# Shaping a nanobody against a Paenibacillus DUF3024 domain-containing protein

Target sequence: MDDFTKKRIQKIMDHYTENAVPEHVKSQIKISYKFRGNHVTLIEERQAFQSDQWVQMPVAQFRLDEKAWKVYWQDSKGKWHFIDDIEPNEDFETQLKIVDEGHNGMFWG

Starting nanobody: QVQLQESGGGLVQPGGSLRLSCAASGDFDIVKNVGWYRQAPGHQRELVAVKIFRSFIYYTESVKGRFTISRDNARKMVYLQMNSLKPEDTAVYYCNAQRKRYLIGSWDDTDYWGQGTQVTVSS

Predicted structure:
């Protein structure tokens, strides 16, 4: 992923993750993201019981493939699966909106 | 739009149990956060329990270990199991759904509330 695209996605994801969690619980739960090559992983984090350690649980992964973003979901065994009924799209924010809306309860619970 | 309707309230003796149900209709799949609040006469509405995203659950201290919140997305239901009830638990209980929805360039933060169900624990 080129630096211009990465910086644009970082701006979008910084805004998203800062605003996704209700203010009164931000000390105990947060939404974060990570880059790995052409992948952007959306992550739910919460503090472990009686610890300063944070437990990370992937929510979704966006993969850039031939100028389009594909959306992936992680199963209970840690394997990522392409979501066939989410059309690949050049617009990252369109894909982020689909994940935010839950896609039939797939991402948020 | 999301509509919420509570049920399962009633009169119980101290030490008894009740299970509150909240039936949701409309776009419940876009609701990430659900909760139960209560209001006694002469008091402000207070938080009882919330379930946020996939795994985070918080209970107010006075109900910890006695109450359990749960959510069934397939049936569009939110529950509050209330055990070891005390007279101070007497209140109208309200189901809440919080929609934090990303709109490109902005956010839609809307709370939805039920009409409430009365829980009375006799002294």
């Amino acid at each position: 992923m080129d630096d211009f695209t990465k910086k644009r996605i970082q701006k979008i994801m910084d805004h998203y993750t800062e605003n996704a969690v209700p203010e009164h619980v931000k000390s105990q739960i947060k939404i974060s993201y990570k880059f790995r090559g052409n992948h952007v992983t959306l992550i739910e984090e919460r503090q472990a019981f009686q610890s300063d350690q944070w437990v990370q649980m992937p929510v979704a992964q966006f993969r850039l493939d031939e100028k389009a973003w594909k959306v992936y979901w992680q199963d209970s065994k840690g394997k990522w699966h392409f979501i066939d009924d989410i059309e690949p799209n050049e617009d990252f924010e369109t894909q982020l909106k689909i994940v935010d809306e839950g896609h039939n309860g797939m991402f948020w619970g | 739009q999301v509509q919420l309707q509570e049920s399962g309230g009633g009169l119980v003796q101290p030490g008894g149990s009740l299970r509150l149900s909240c039936a949701a209709s409309g776009d419940f799949d876009i609701v990430k956060n659900v909760g139960w609040y209560r209001q006694a006469p002469g008091h402000q509405r207070e938080l009882v329990a919330v379930k946020i995203f996939r795994s985070f659950i918080y209970y107010t201290e006075s109900v910890k270990g006695r109450f359990t919140i749960s959510r069934d997305n397939a049936r569009k239901m939110v529950y509050l199991q209330m055990n070891s009830l005390k007279p101070e638990d007497t209140a109208v209980y309200y189901c809440n759904a919080q929609r934090k929805r990303y709109l490109i360039g902005s956010w839609d933060d809307t709370d939805y509330w039920g009409q409430g169900t009365q829980v009375t624990v006799s002294s």

The site on this DUF3024 protein spans helices, strands and loops. The nanobody's CDR2 meets a hydrophobic patch around target Ile29, Ile31 and Trp108, bordered by Glu44 and Arg46. CDR1 reaches target Asp100 and Glu101, while CDR3 lies against the helices carrying target Tyr16 and Lys97.

Numbering is sequential along each chain, with no antibody scheme. Every structure and binding outcome here is computed, and nothing has been measured.

## p.Gln98Phe

What does phenylalanine do at CDR3 position 98? It is strongly disfavored by the calculation. Binder Gln98 only grazes target Pro22, and the variant cannot be placed reliably, leaving the cause unclear.

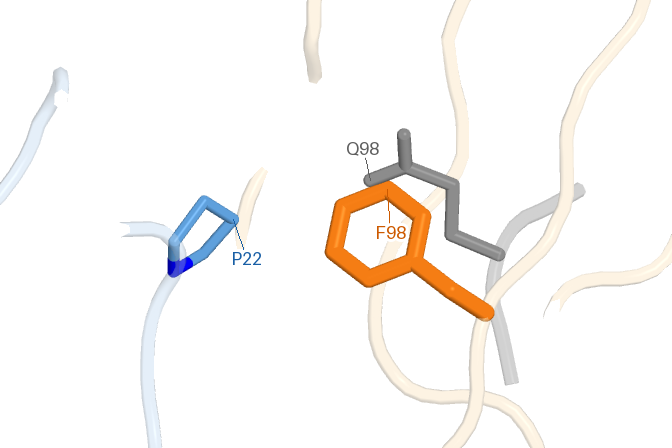
p.Gln98Phe beside target Pro22, with the old side chain gray, the new one orange and target residues blue. These views use one predicted model apiece and draw its polar contacts as dashes; the text follows the consensus of the predictions, so the two can differ.

## p.Asp29Thr/p.Leu103Ile

Do threonine in CDR1 and isoleucine in CDR3 make a difference? The variant scores about level with the start. Both original residues are peripheral: binder Asp29 brushes target Glu101 and Asn104, and binder Leu103 brushes target Lys97. Of these contacts, only that with Glu101 remains.

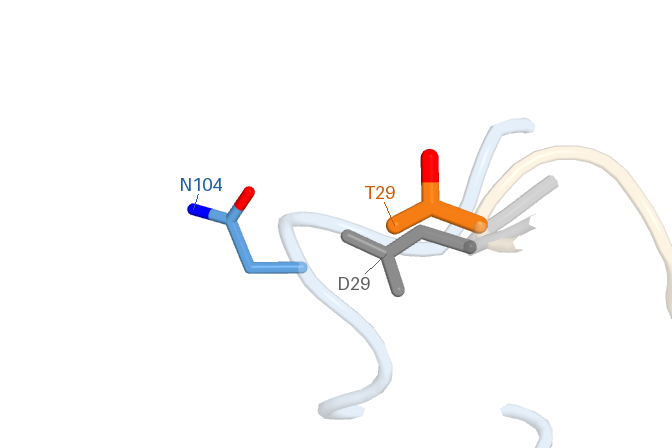
p.Asp29Thr beside target Asn104.

## p.Tyr58Ala

What if a CDR2 tyrosine shrinks to alanine? This scores above the start and is carried forward. Neither side chain holds a steady target contact. Nearby, binder Ser55 gains a backbone hydrogen bond to target Glu44, while binder Arg54 loses one to target Trp108, a trade that does not clearly explain the gain.

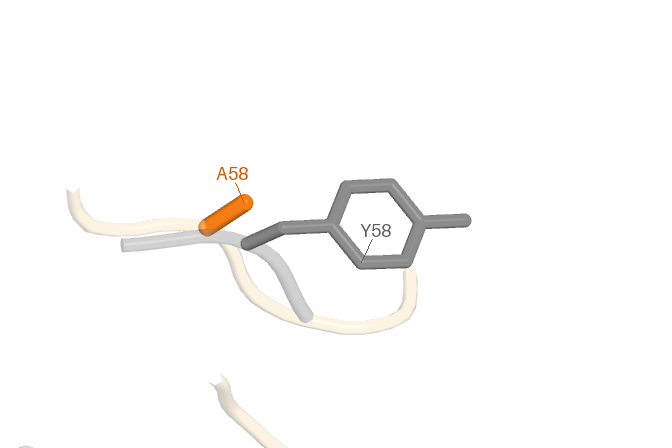
p.Tyr58Ala, with no target residue close enough to draw.

## p.Arg54Ser/p.Ile104Glu

How does serine in CDR2 combine with glutamate in CDR3? The calculation rates the pair about equal to the best design so far, which stays. Binder Ser54 gives up arginine's packing against target Phe107 and Trp108 but adds a hydrogen bond to Glu44. Binder Glu104 loses isoleucine's contacts with target Glu93 and Lys97. New contacts elsewhere with target Gly105 and Gly109 may compensate.

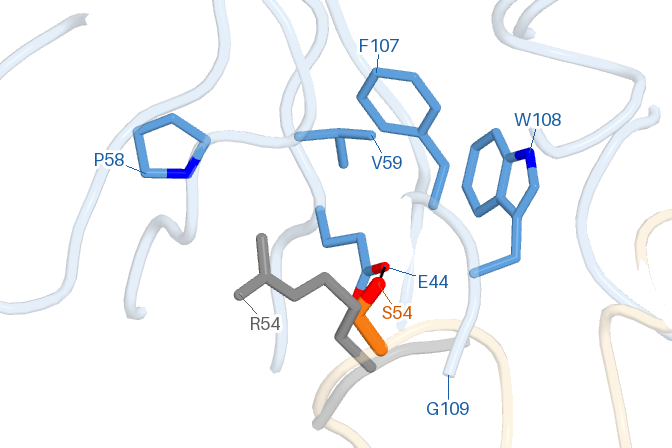
p.Arg54Ser near target Glu44, Phe107 and Trp108.

## p.Asn33Phe/p.Gln98Phe

What about phenylalanines in both CDR1 and CDR3? Together they are predicted to stabilize the complex, and both are kept. Where binder Asn33 only skimmed target Pro22, the new ring rests against target Val21 and Pro22. Binder Phe98 retains the Pro22 contact that glutamine makes in this background.

Covering this nonpolar loop plausibly helps. Phe98 was disfavored in the starting design, so context matters, but Phe33 is never tested alone.

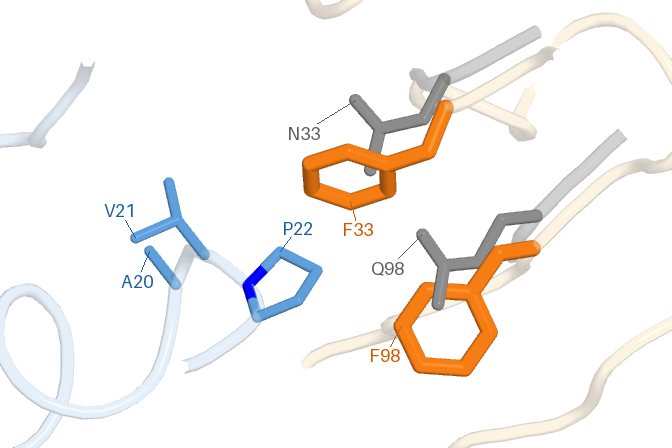
p.Asn33Phe/p.Gln98Phe beside target Ala20, Val21 and Pro22.

## p.Lys100Tyr

Can tyrosine replace this CDR3 lysine? The variant scores far below the best design so far. Binder Lys100 hydrogen-bonds to the backbone of target Asn19 and lies along Ala20 and Val21. Tyrosine yields no dependable pose, perhaps because a rigid ring cannot mimic that flexible, amine-tipped chain.

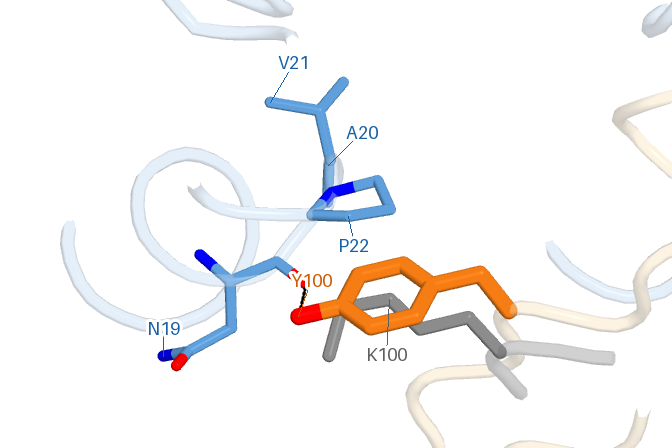
p.Lys100Tyr beside target Asn19 through Pro22.

## p.Phe53Met/p.Phe56Leu

What happens when CDR2's phenylalanines become methionine and leucine? The pair is predicted to destabilize the complex greatly. Binder Met53 keeps contact with target Ile31, Glu44 and Trp108 but loses Val21 and Ile29. Binder Leu56 stays on target Ile29, exchanging Gln28 for Glu44 and Glu45. The rings may fill this patch better, though their separate contributions are unknown.

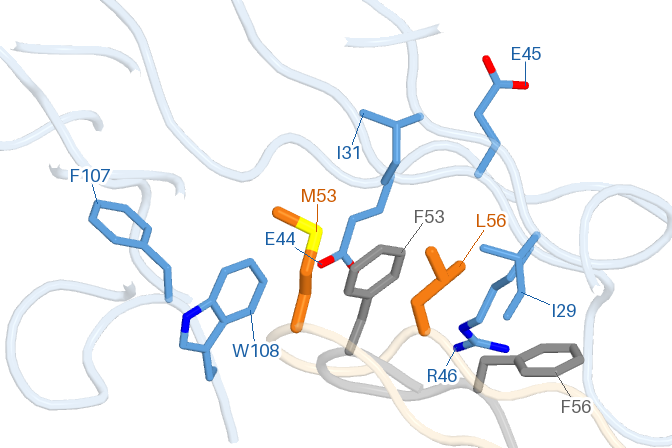
p.Phe53Met/p.Phe56Leu near target Ile29, Ile31, Glu44 and Trp108.

## p.Lys32Gly/p.Gly105Pro

How do glycine in CDR1 and proline in CDR3 fare? They are heavily disfavored, and the pose is uncertain. Glycine cannot supply binder Lys32's salt bridge to target Asp100 or its packing against Trp108. Binder Gly105 hardly meets target Glu93, but proline could distort the loop. Either change may be responsible.

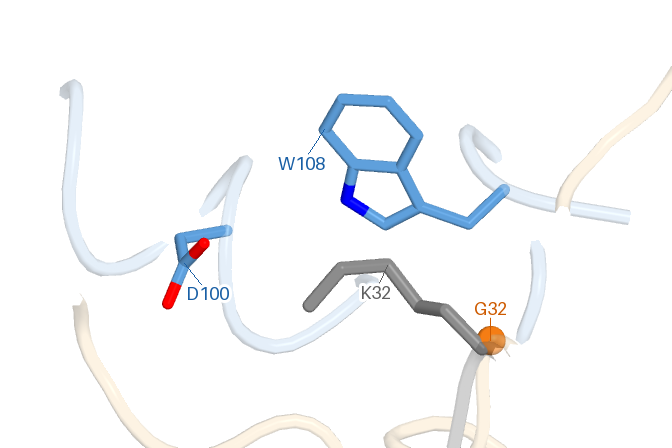
p.Lys32Gly beside target Asp100 and Trp108.

## p.Ile30Arg/p.Trp107Leu

Does arginine in CDR1, with leucine in CDR3, suit the helices? This variant scores far below the best design so far and has no reliable placement. Binder Ile30 had rested on target Glu101. Binder Trp107 had covered target Tyr16, Asn19 and Ala20 and hydrogen-bonded to His15. Leucine's smaller, nonpolar side chain may explain part of the loss.

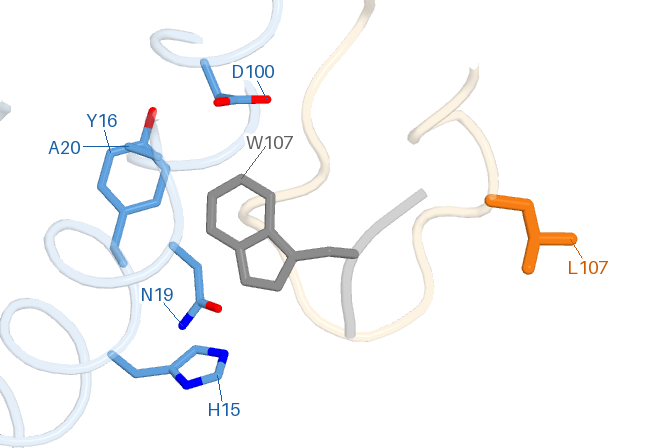
p.Trp107Leu laid onto the earlier design's pose, near target His15, Tyr16, Asn19 and Ala20.

## p.Ser55Asp

What does a negative charge do at CDR2 position 55? It is favored by the calculation and carried forward. Binder Ser55 hydrogen-bonded to target Glu44 and touched Met57, whereas aspartate forms a salt bridge with target Arg46. That attraction seems to outweigh repulsion from nearby Glu44. Binder Phe56 also gains packing against target Arg46.

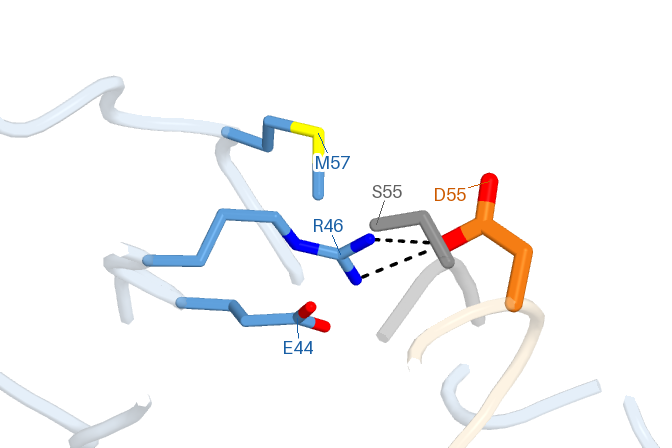
p.Ser55Asp among target Glu44, Arg46 and Met57.

## p.Ile52Phe/p.Lys100Leu

Do phenylalanine in CDR2 and leucine in CDR3 help? Large destabilization is predicted. Binder Ile52 had nestled against target Val25 and Ile29, and binder Lys100 had bonded to the backbone of target Asn19. Added bulk and a lost hydrogen-bond donor could both matter, but no trustworthy pose emerges.

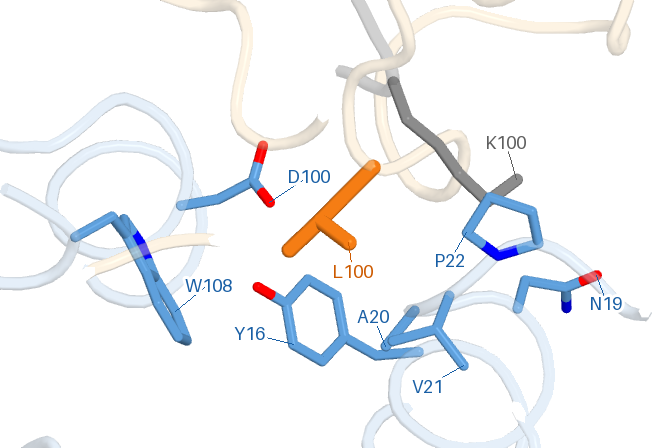
p.Lys100Leu near target Asn19 through Pro22.

## p.Arg54Glu/p.Asp109Pro

What follows a CDR2 charge reversal paired with a CDR3 proline? The calculation strongly disfavors it and leaves the pose unresolved. Binder Arg54 had hydrogen-bonded to the backbone of target Met106 and Trp108 and touched Gly109. Binder Asp109 had no lasting target contact. Altered charge or loop shape could be the cause.

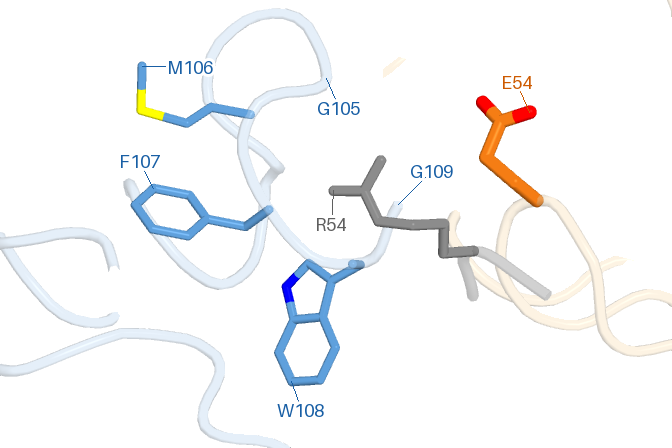
p.Arg54Glu beside target Gly105 through Gly109.

## p.Lys100Leu

How does the CDR3 leucine fare alone? It scores below the best design so far. Binder Leu100 still lies against target Ala20 and Val21 but loses both the packing and the hydrogen bond at Asn19. Nonpolar contact apparently replaces only part of lysine's role.

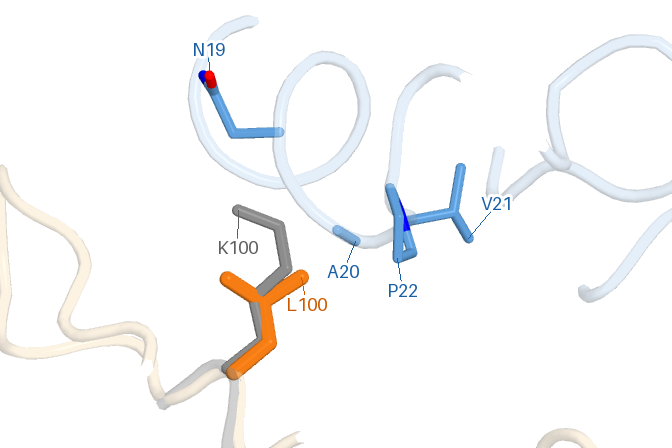
p.Lys100Leu beside target Asn19, Ala20, Val21 and Pro22.

## p.Arg54Glu/p.Lys100Leu

And with glutamate at position 54 alongside that leucine? The variant scores far below the best design so far, without a credible pose. The side chains that bonded to the backbone of target Met106 and Asn19 are both gone. Since leucine alone costs less, glutamate appears to add its own penalty.

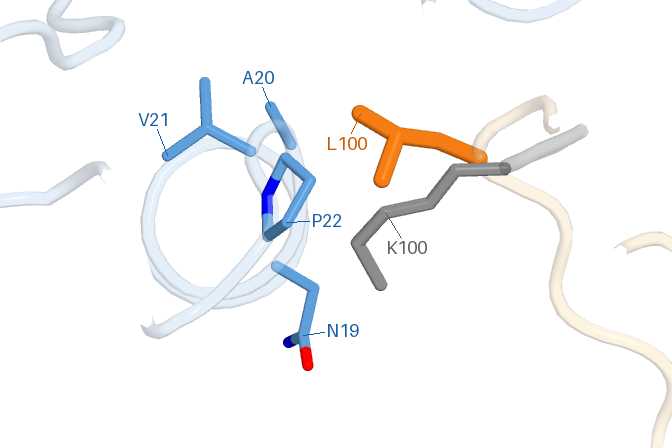
p.Lys100Leu laid onto the earlier design's pose, beside target Asn19 through Pro22.

## p.Ile52Phe

Is there room for phenylalanine alone at CDR2 position 52? The change is predicted to destabilize the complex greatly. The ring meets target Val25 and Ile29 just as isoleucine does, while binder Arg54 loses contact with target Gly109. Crowding is possible, but the contacts hardly explain so large a drop.

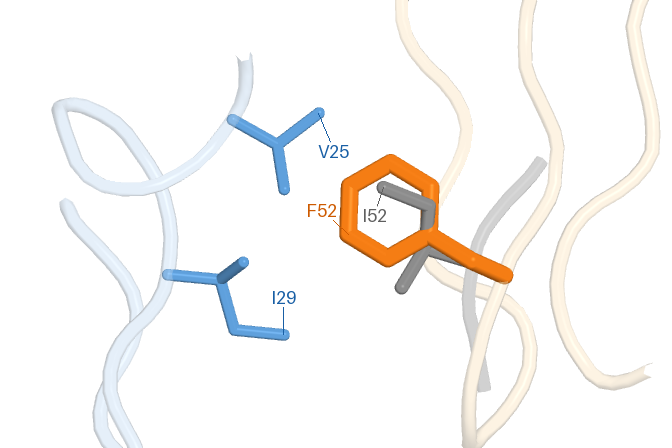
p.Ile52Phe beside target Val25 and Ile29.

## p.Ile52Phe/p.Arg54Glu

What if these CDR2 changes come together? They are strongly disfavored. Binder Ile52 had met target Val25 and Ile29, and binder Arg54 the loop around target Trp108. Phe52 alone retains a defined pose and this pair does not, again suggesting that glutamate suits position 54 poorly.

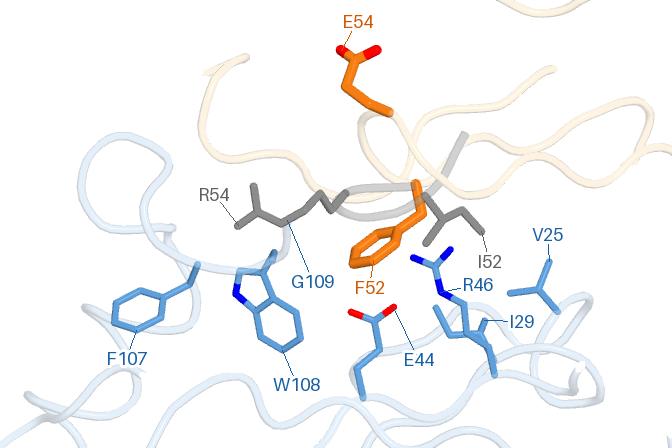
p.Ile52Phe/p.Arg54Glu near target Val25, Ile29, Glu44 and Trp108.

## p.Ile52Phe/p.Phe53Gly

Can the ring move to position 52, leaving glycine at 53? The result scores far below the best design so far. Binder Phe52 leaves target Val25 and takes over its neighbor's contacts with target Ile29, Ile31, Glu44 and Trp108. Binder Gly53 only grazes target Trp108. One ring apparently cannot replace isoleucine and phenylalanine together.

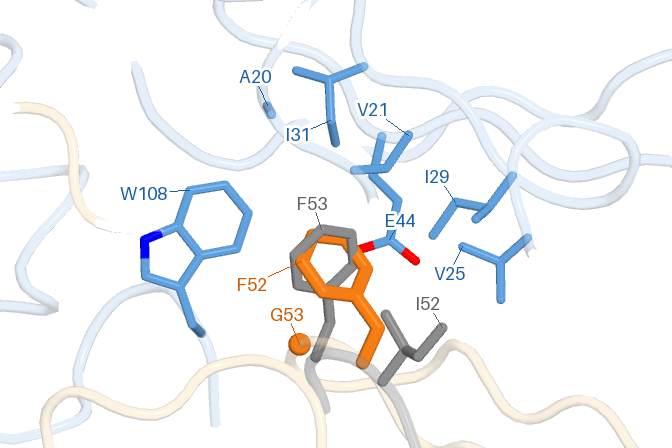
p.Ile52Phe/p.Phe53Gly near target Val25, Ile29, Ile31, Glu44 and Trp108.

## What this target wants from a binder

The best design overall carries p.Asn33Phe/p.Ser55Asp/p.Tyr58Ala/p.Gln98Phe. It scores far above the start, and its interface is predicted with confidence.

Final sequence: QVQLQESGGGLVQPGGSLRLSCAASGDFDIVKFVGWYRQAPGHQRELVAVKIFRDFIAYTESVKGRFTISRDNARKMVYLQMNSLKPEDTAVYYCNAFRKRYLIGSWDDTDYWGQGTQVTVSS

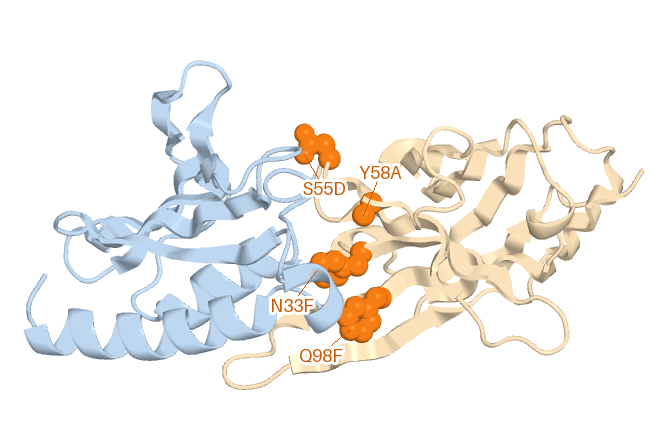
The final complex, with the target pale blue, the binder pale orange and side chains that differ from the start as orange spheres.

The predictions favor a hydrophobic center in CDR2, with branched Ile52 and aromatic Phe53 and Phe56 gathered around target Ile29. At its edge they favor an acidic residue at binder position 55, facing target Arg46, and a small one at binder position 58. Binder Phe33 and Phe98 are favored as a pair over target Pro22.

Polar anchors complete the modelled interface: binder Lys32 pairs with target Asp100, and binder Lys100 reaches the backbone of target Asn19. Binder Tyr102 and Trp107 offer the helices aromatic surface and hydrogen bonds, although Tyr102 is never varied, and Lys32 and Trp107 change only alongside other residues.

In the binder, the calculations argue against phenylalanine at 52, glutamate at 54, leucine or tyrosine at 100, and removing the rings at 53 and 56 together. They tolerate the paired changes at 29 and 103, and at 54 and 104, so position 54 does not appear to require arginine.